# Editing a helical minibinder against the penicillinase repressor

A tyrosine on the penicillinase repressor marks this site, its ring meeting both helices of a 67-residue minibinder. Elsewhere, the site combines hydrophobic patches with polar and charged side chains.

Target sequence: MANKQVEISMAEWDVMNIIWGKKSVSANEIVVEIQKYKEVSDKTIRTLITRLYKKEIIKRYKSENIYFYSSNIKEDDIKMKTAKTFLNKLYGGDMKSLVLNFAKNEELNNKEIEELRDILNDISKK

Starting binder: SIEEKMERAVAAAFSEYQDQLREAIRRAEEGDEEGKEEAKYLASNGPRIAMRRAIRALLRLLRRLRQ

Predicted structure:
């Protein structure tokens, strides 16, 4: 399994935050912790755990008939890959769409958006 | 390189959001009601908050490089 599949969705980040914070946790513990602050079903959380395991981002071991999960990836490594993915989208064909959607959902004005576009264009020419 | 500086700025912005969320979760585990409400807010608005922080970090970096 190649590391190029080490892309984590924002929903999967919720799971990873619990795992990195507790070293080793069961699926039930992950569900309980996330549901303390997020309205999401048990089934959805368990699906996220399975996806992370299939991506080899987390590993598991069995103790007393219960699976415990731990991280297979350093947090800093996955944060860097997430940052690269974001930048690729910003430089790629979706840059205008990404910036416009952000402006609609945040308080960035048109002037700030144009400034970002101009700066990025200047950098890409060099 | 400039690409590496941009990657680090974005990663740091994402890290700042994740650290804040993780801290709020820890406070919520200890019964802090303000921590619980902050964790709910951060988790429910995560993509928007993280993206805003990343774009602002890039603007700060790029402005410094233009001077």
């Amino acid at each position: 399994m190649a590391n190029k599949q080490v892309e984590i969705s924002m929903a999967e980040w919720d799971v990873m935050n619990i795992i990195w914070g507790k070293k080793s946790v069961s699926a039930n513990e992950i569900v309980v912790e996330i549901q303390k602050y997020k309205e999401v079903s048990d089934k959805t959380i368990r699906t996220l755990i399975t996806r992370l395991y299939k991506k080899e981002i987390i590993k598991r071991y069995k103790s007393e008939n219960i699976y415990f999960y731990s991280s297979n990836i350093k947090e800093d490594d996955i944060k860097m890959k997430t940052a690269k993915t974001f930048l690729n989208k910003l430089y790629g064909g979706d840059m205008k769409s990404l910036v416009l959607n952000f402006a609609k959902n945040e308080e960035l004005n048109n002037k700030e958006i144009e400034e970002l576009r101009d700066i990025l264009n200047d950098i890409s020419k060099k | 390189s400039i690409e590496e500086k941009m990657e680090r700025a974005v990663a740091a912005a994402f890290s700042e959001y994740q650290d804040q969320l993780r801290e709020a979760i820890r406070r919520a585990e200890e019964g802090d009601e303000e921590g619980k409400e902050e964790a709910k807010y951060l988790a429910s608005n995560g993509p928007r908050i993280a993206m805003r922080r990343a774009i602002r970090a890039l603007l700060r970096l790029l402005r410094r490089l233009r001077q």

All structures and binding changes here are computed, not measured in a laboratory. Each variant edits the best design so far, and its edits carry forward only where stated. Edited residues belong to the binder, and the partners they contact belong to the target.

## Arginine in place of Gln18, leucine in place of Ala54

Do these edits reduce predicted binding? Yes, they reduce it. Originally, Gln18 in helix 1 touches target Trp13 and hydrogen-bonds to Asn17, while Ala54 in helix 2 meets Phe86. The larger replacements may crowd the interface, but the variant cannot be placed reliably.

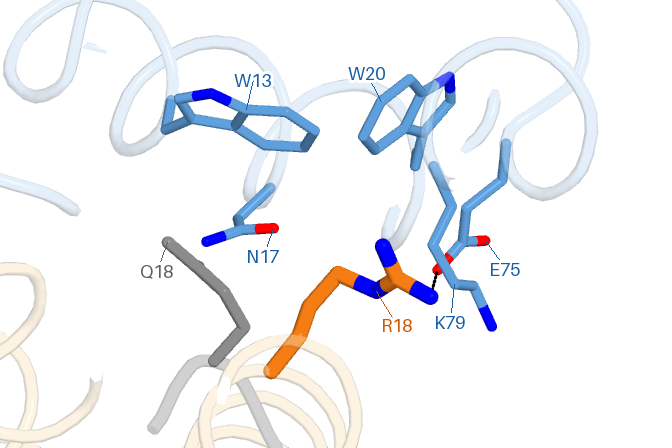
Arginine (orange) replaces Gln18 (gray) near target Trp13 and Asn17 (blue). Each close-up shows one of several predicted models, with close polar atoms joined by dashes; the text goes by what most predictions agree on, which may be fewer bonds.

## Tryptophan in place of Ile25, isoleucine in place of Arg56

Which direction does predicted affinity move? Downward. Ile25 in helix 1 rests against target Tyr37, and Arg56 in helix 2 grazes Leu108. Tryptophan may be too bulky, though the variant's uncertain placement leaves the cause open.

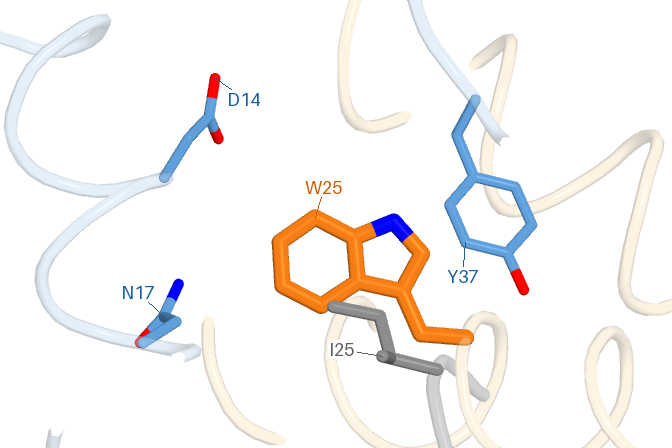
Tryptophan replaces Ile25 near target Tyr37.

## Leucine in place of Met6, lysine in place of Arg22, glutamine in place of Met51

Is this variant predicted to be affinity-enhancing, affinity-reducing or neutral? Affinity-reducing. Met6 contacts target Leu87 and Tyr91, Arg22 bonds with Asn17 and Glu75, and Met51 lies against Phe86, Leu98 and Phe102. Polar glutamine may suit that last, oily patch poorly, but no dependable complex emerges.

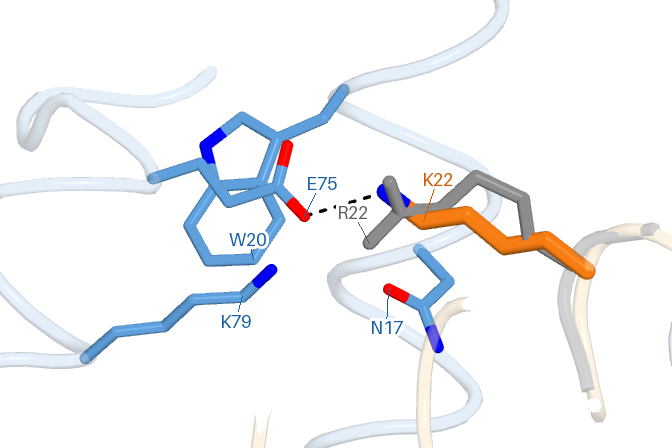
Lysine replaces Arg22 near target Asn17 and Glu75.

## Phenylalanine in place of Arg8, asparagine in place of Leu21, leucine in place of Met51

Do these edits weaken or strengthen modelled binding? They weaken it. In helix 1, Arg8 only brushes target Met80, and Leu21 skims Asp14 and Asn17. Branched leucine might fit the Phe86 patch less well than flexible Met51, but the new geometry is unresolved and any edit could be responsible.

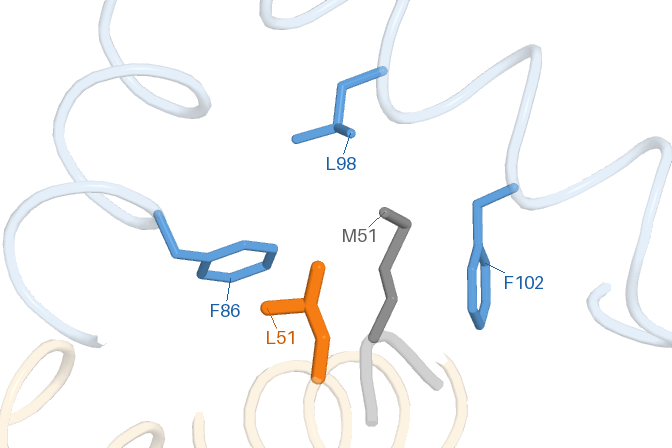
Leucine replaces Met51 near target Phe86 and Phe102, with the variant overlaid on the earlier pose.

## Tyrosine in place of Leu62

Is this variant worth pursuing for binding? Not for binding, which is predicted to stay about level. Late in helix 2, leucine contacts target Ile119 and Ile123, whereas tyrosine contacts Glu115 and Ile119. Binder Arg66 also leaves Ile119. The gains and losses seem to cancel.

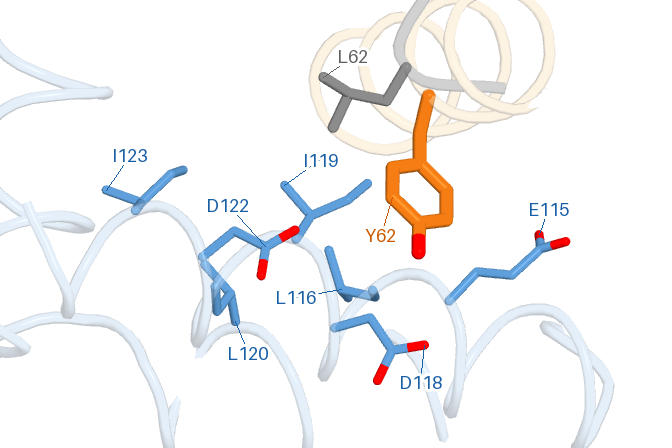
Tyrosine replaces Leu62 near target Glu115, Ile119 and Ile123.

## Isoleucine in place of Phe14, glutamate in place of Arg48

Does this pair make the binder stick better? No, predicted binding worsens. Phe14 in helix 1 covers target Thr82, Ala83 and Phe86, and Arg48 in helix 2 forms a salt bridge with Glu106. Ring loss or charge reversal could matter, but the variant has no trustworthy placement.

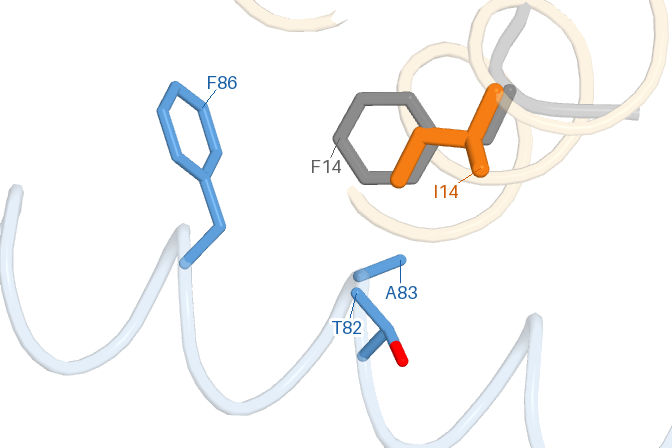
Isoleucine replaces Phe14 near target Thr82, Ala83 and Phe86.

## Leucine in place of Met6, tryptophan in place of Arg8, lysine in place of Arg63

Do these edits reduce computed binding? Yes, they do. They alter side chains that meet target Leu87 and Tyr91, graze Met80 and pair with Glu115, respectively. The new arrangement is too uncertain for contacts to explain the decline.

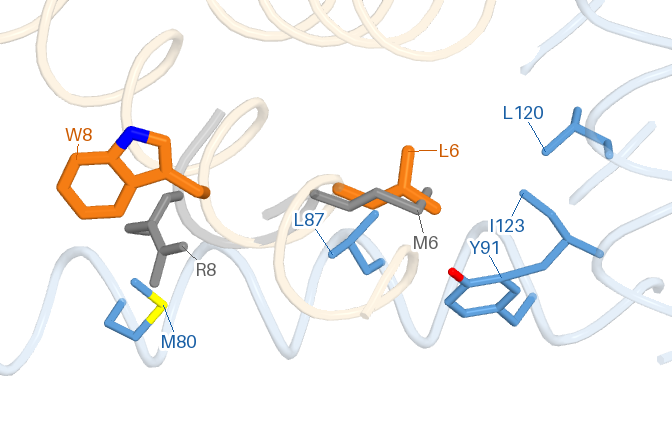
Leucine replaces Met6 and tryptophan replaces Arg8 near target Met80, Leu87 and Tyr91.

## Arginine in place of Ile25

Which way does predicted affinity move? Hardly anywhere; it stays put. Both side chains lean on target Tyr37, and binder Met6 gains contact with Leu120. Arginine's hydrocarbon stem may stand in for isoleucine.

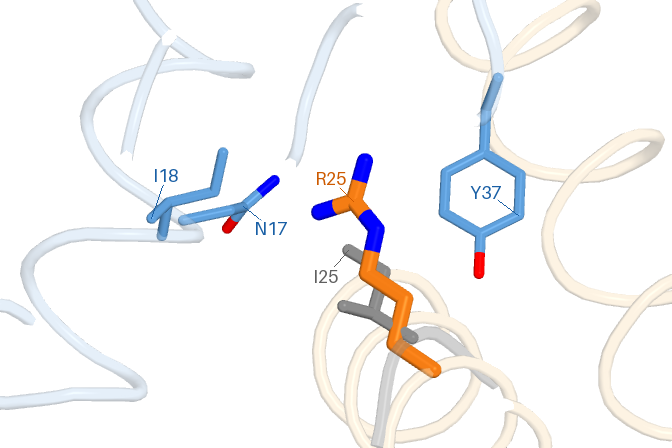
Arginine replaces Ile25 beside target Tyr37.

## Methionine in place of Ala43

Is this edit affinity-enhancing, affinity-reducing or neutral in the prediction? Affinity-enhancing, and it carries forward. In helix 2, alanine reaches only target Tyr37, while methionine adds Asp14, Ile34 and Lys38. Its long, flexible, uncharged side chain probably fills unused space, outweighing a lost salt bridge between binder Arg66 and target Asp122.

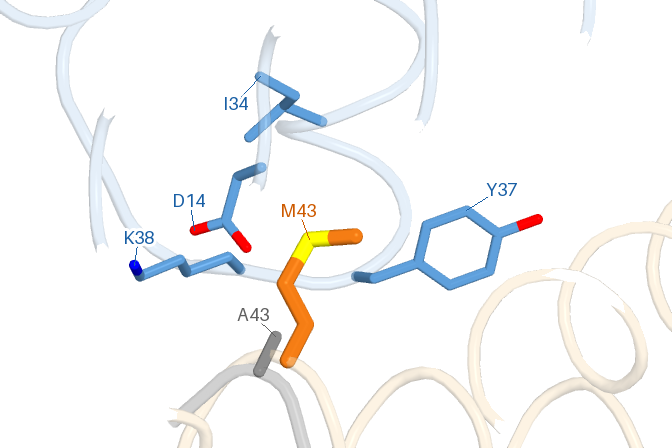
Methionine replaces Ala43 among target Asp14, Ile34, Tyr37 and Lys38.

## Valine in place of Glu3

Does this edit weaken or strengthen predicted binding? Neither; it is about steady. This position early in helix 1 makes no lasting target contact before or after, which probably explains the tolerance. Binder Arg48 loses contact with Phe102 at little apparent cost.

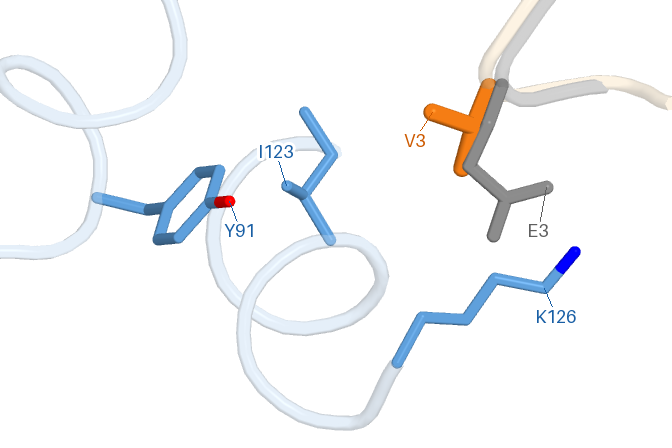
Valine replaces Glu3, shown with target Tyr91, Ile123 and Lys126.

## Glycine in place of Met43

Is this variant worth pursuing? No, it is predicted to bind worse. Glycine gives up target Asp14 and Ile34 and scarcely reaches Tyr37 and Lys38. Binder Ala28 also loses Tyr37, and Arg48 loses Glu106. Removing the side chain probably reopens a gap and may loosen the helix.

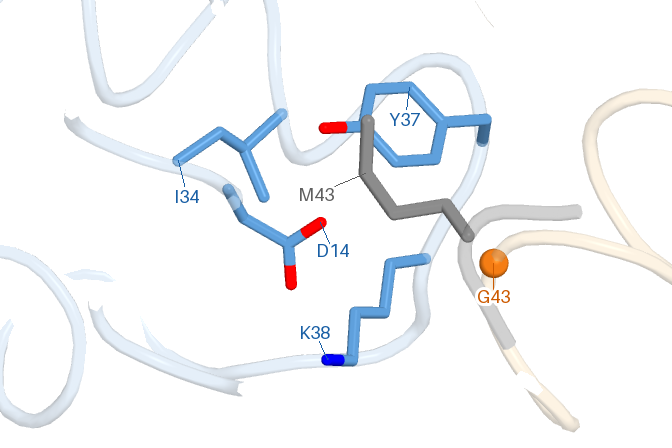
Glycine replaces Met43 near target Tyr37 and Lys38.

## Threonine in place of Lys36, asparagine in place of Lys40

Do these edits help the binder stick? No, they make modelled binding worse. In helix 2, position 36 grazes target Tyr37 either way, while position 40 trades packing against it for a hydrogen bond to its backbone. Lost packing or poorer helix formation may outweigh new contacts from binder Leu21 to Asn17 and Arg63 to Glu115.

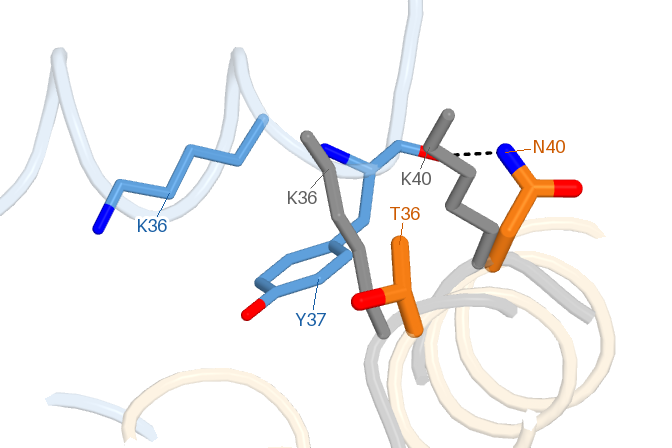
Threonine and asparagine replace binder Lys36 and Lys40 near target Lys36 and Tyr37.

## Arginine in place of Met43

Does this edit reduce predicted binding? Yes, sharply. Methionine's fit among target Asp14, Ile34, Tyr37 and Lys38 gives way to a complex that cannot be modelled reliably. Length alone appears insufficient: a bulky positive group may be hard to bury beside Lys38, even with Asp14 nearby.

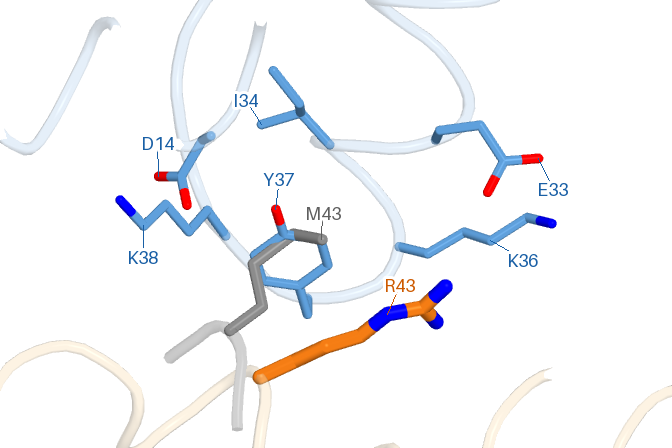
Arginine replaces Met43 near target Asp14, Tyr37 and Lys38.

## Leucine in place of Glu29, leucine in place of Gly46

Which direction does computed affinity move? Steeply downward. Glu29 in helix 1 pairs with target Lys22, despite like-charged Glu33 nearby, and Gly46 in helix 2 skims Met10. A lost salt bridge or crowding at Met10 could contribute, but no reliable structure distinguishes them.

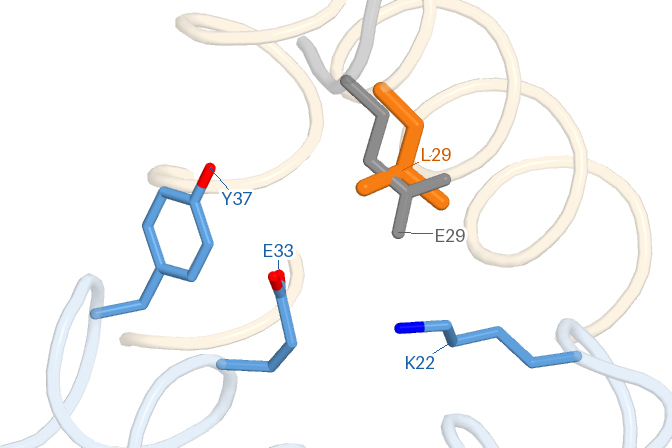
Leucine replaces Glu29 near target Lys22 and Glu33.

## Asparagine in place of Gln18, glutamate in place of Pro47

Is this pair predicted to enhance affinity, reduce it or be neutral? It enhances it, and both edits carry forward. Asparagine keeps target Trp13 and the Asn17 hydrogen bond, adding packing against Asn17 and Lys79. Glutamate retains proline's contact with Met10, and removing proline may steady helix 2. Binder Ala11, Tyr17 and Leu21 gain contacts, while Phe14 loses Phe86. Neither edit can be credited alone.

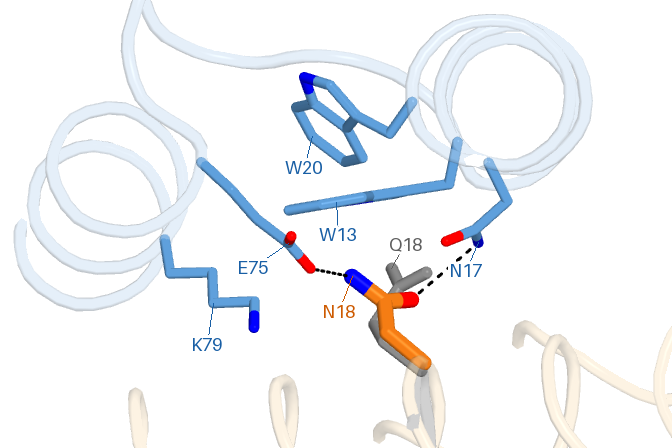
Asparagine replaces Gln18 near target Trp13, Asn17 and Lys79.

## Valine in place of Glu7, glutamate in place of Arg48, alanine in place of Arg66

Do these edits weaken or strengthen expected binding? Neither; it roughly holds. In helix 1, valine keeps target Lys84 and Leu87 and adds Met80. Position 48 still touches Phe102 but now faces Glu106 with a like charge, and position 66 releases Ile119. Better hydrophobic packing may offset those costs.

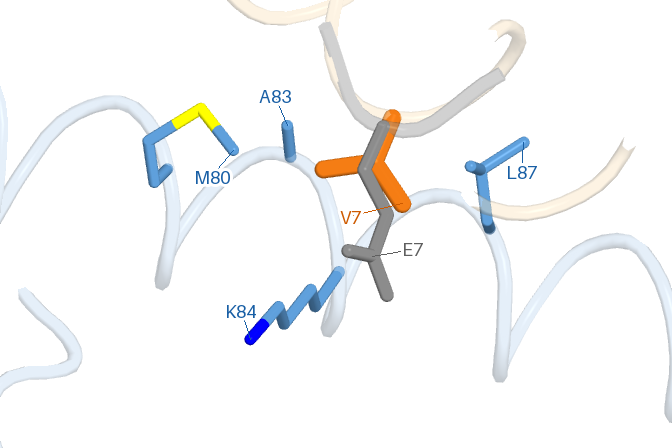
Valine replaces Glu7 near target Met80, Lys84 and Leu87.

## Leucine in place of Arg8, isoleucine in place of Met43

Is this variant worth pursuing for binding? No, predicted binding is worse. Leucine meets target Met80 more fully than arginine, but isoleucine loses Asp14 while keeping Tyr37 and Lys38. Binder Arg22 also loses packing against Asn17. Isoleucine's shorter reach is a plausible cause, though it is not isolated.

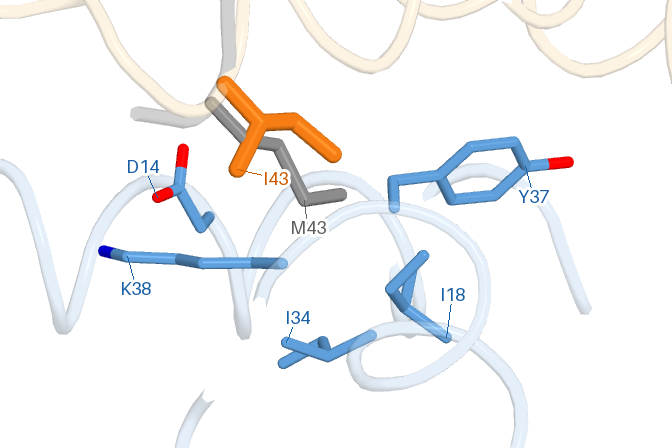
Isoleucine replaces Met43 near target Asp14, Tyr37 and Lys38.

## Isoleucine in place of Glu7, valine in place of Ala11, isoleucine in place of Phe14

Do these edits make the binder stick better? Yes, predicted binding improves, and all three carry forward. Along helix 1, Ile7 adds target Met80, Val11 keeps Lys79 and Met80, and Ile14 adds Trp13 and Lys79 to Thr82 and Ala83. Binder Asn18 gains a hydrogen bond to Trp13, although some neighboring packing is lost.

Together, these branched hydrophobic residues may form a better-fitting face. Ile14 appears earlier in a losing pair, so its companions seem to matter.

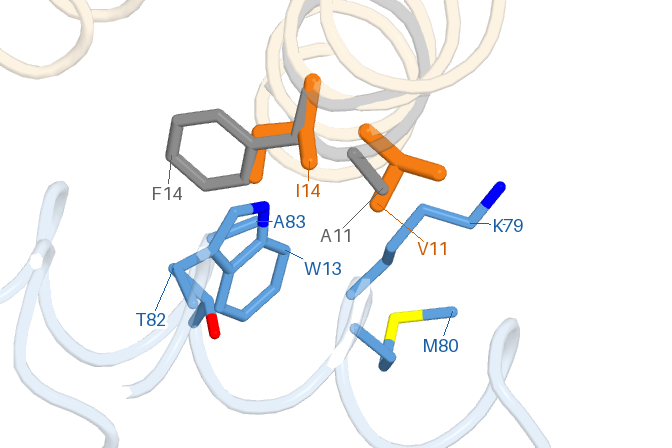
Isoleucine replaces Phe14 and valine replaces Ala11 near target Trp13, Lys79 and Met80.

## Lysine in place of Ile55

Does this edit reduce predicted binding? No, binding holds. In helix 2, lysine keeps target Phe102, adds Phe86 and Glu107, and hydrogen-bonds to the Asn101 backbone. Binder Arg56 and Leu58 also gain contacts. The cost of partly burying a charge may cancel these gains.

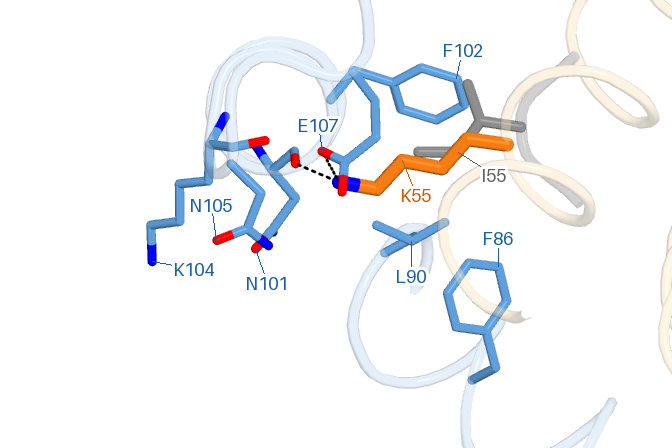
Lysine replaces Ile55 near target Phe86, Asn101 and Phe102.

## What this target wants from a binder

The best design overall carries Ile7, Val11, Ile14, Asn18, Met43 and Glu47. Its interface is confidently modelled, and it is predicted to bind far better than the start.

Final binder: SIEEKMIRAVVAAISEYNDQLREAIRRAEEGDEEGKEEAKYLMSNGERIAMRRAIRALLRLLRRLRQ

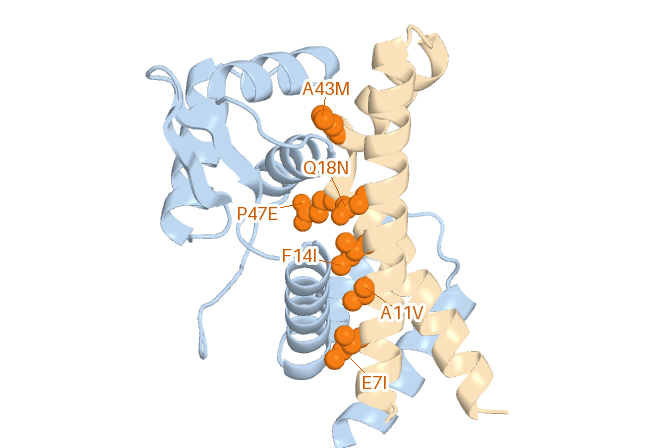
The final complex shows the target in pale blue, the binder in pale orange and the changed side chains as orange spheres.

The predictions favor a long, flexible, uncharged side chain at binder position 43, reaching target Asp14, Tyr37 and Lys38. Methionine there is the only gain traced to a single edit. They also favor branched hydrophobic residues at 7, 11 and 14 together, facing the target helix from Lys79 to Leu87. A short hydrogen-bonding amide at 18, near target Trp13 and Asn17, is favored jointly with glutamate in place of Pro47.

Binder Met6, Val10, Met51, Ala54 and Leu58 supply hydrophobic packing around target Phe86, Leu87 and Phe102, while binder Arg22 and Glu29 supply salt bridges. Positions 3, 25, 55 and 62 each tolerate a single edit without clear benefit.

The predictions disfavor glycine and especially arginine at 43. Less certainly, because these edits come in groups, they argue against isoleucine at 43, leucines at 29 and 46, shorter polar residues at 36 and 40, and replacing Met6 or Met51.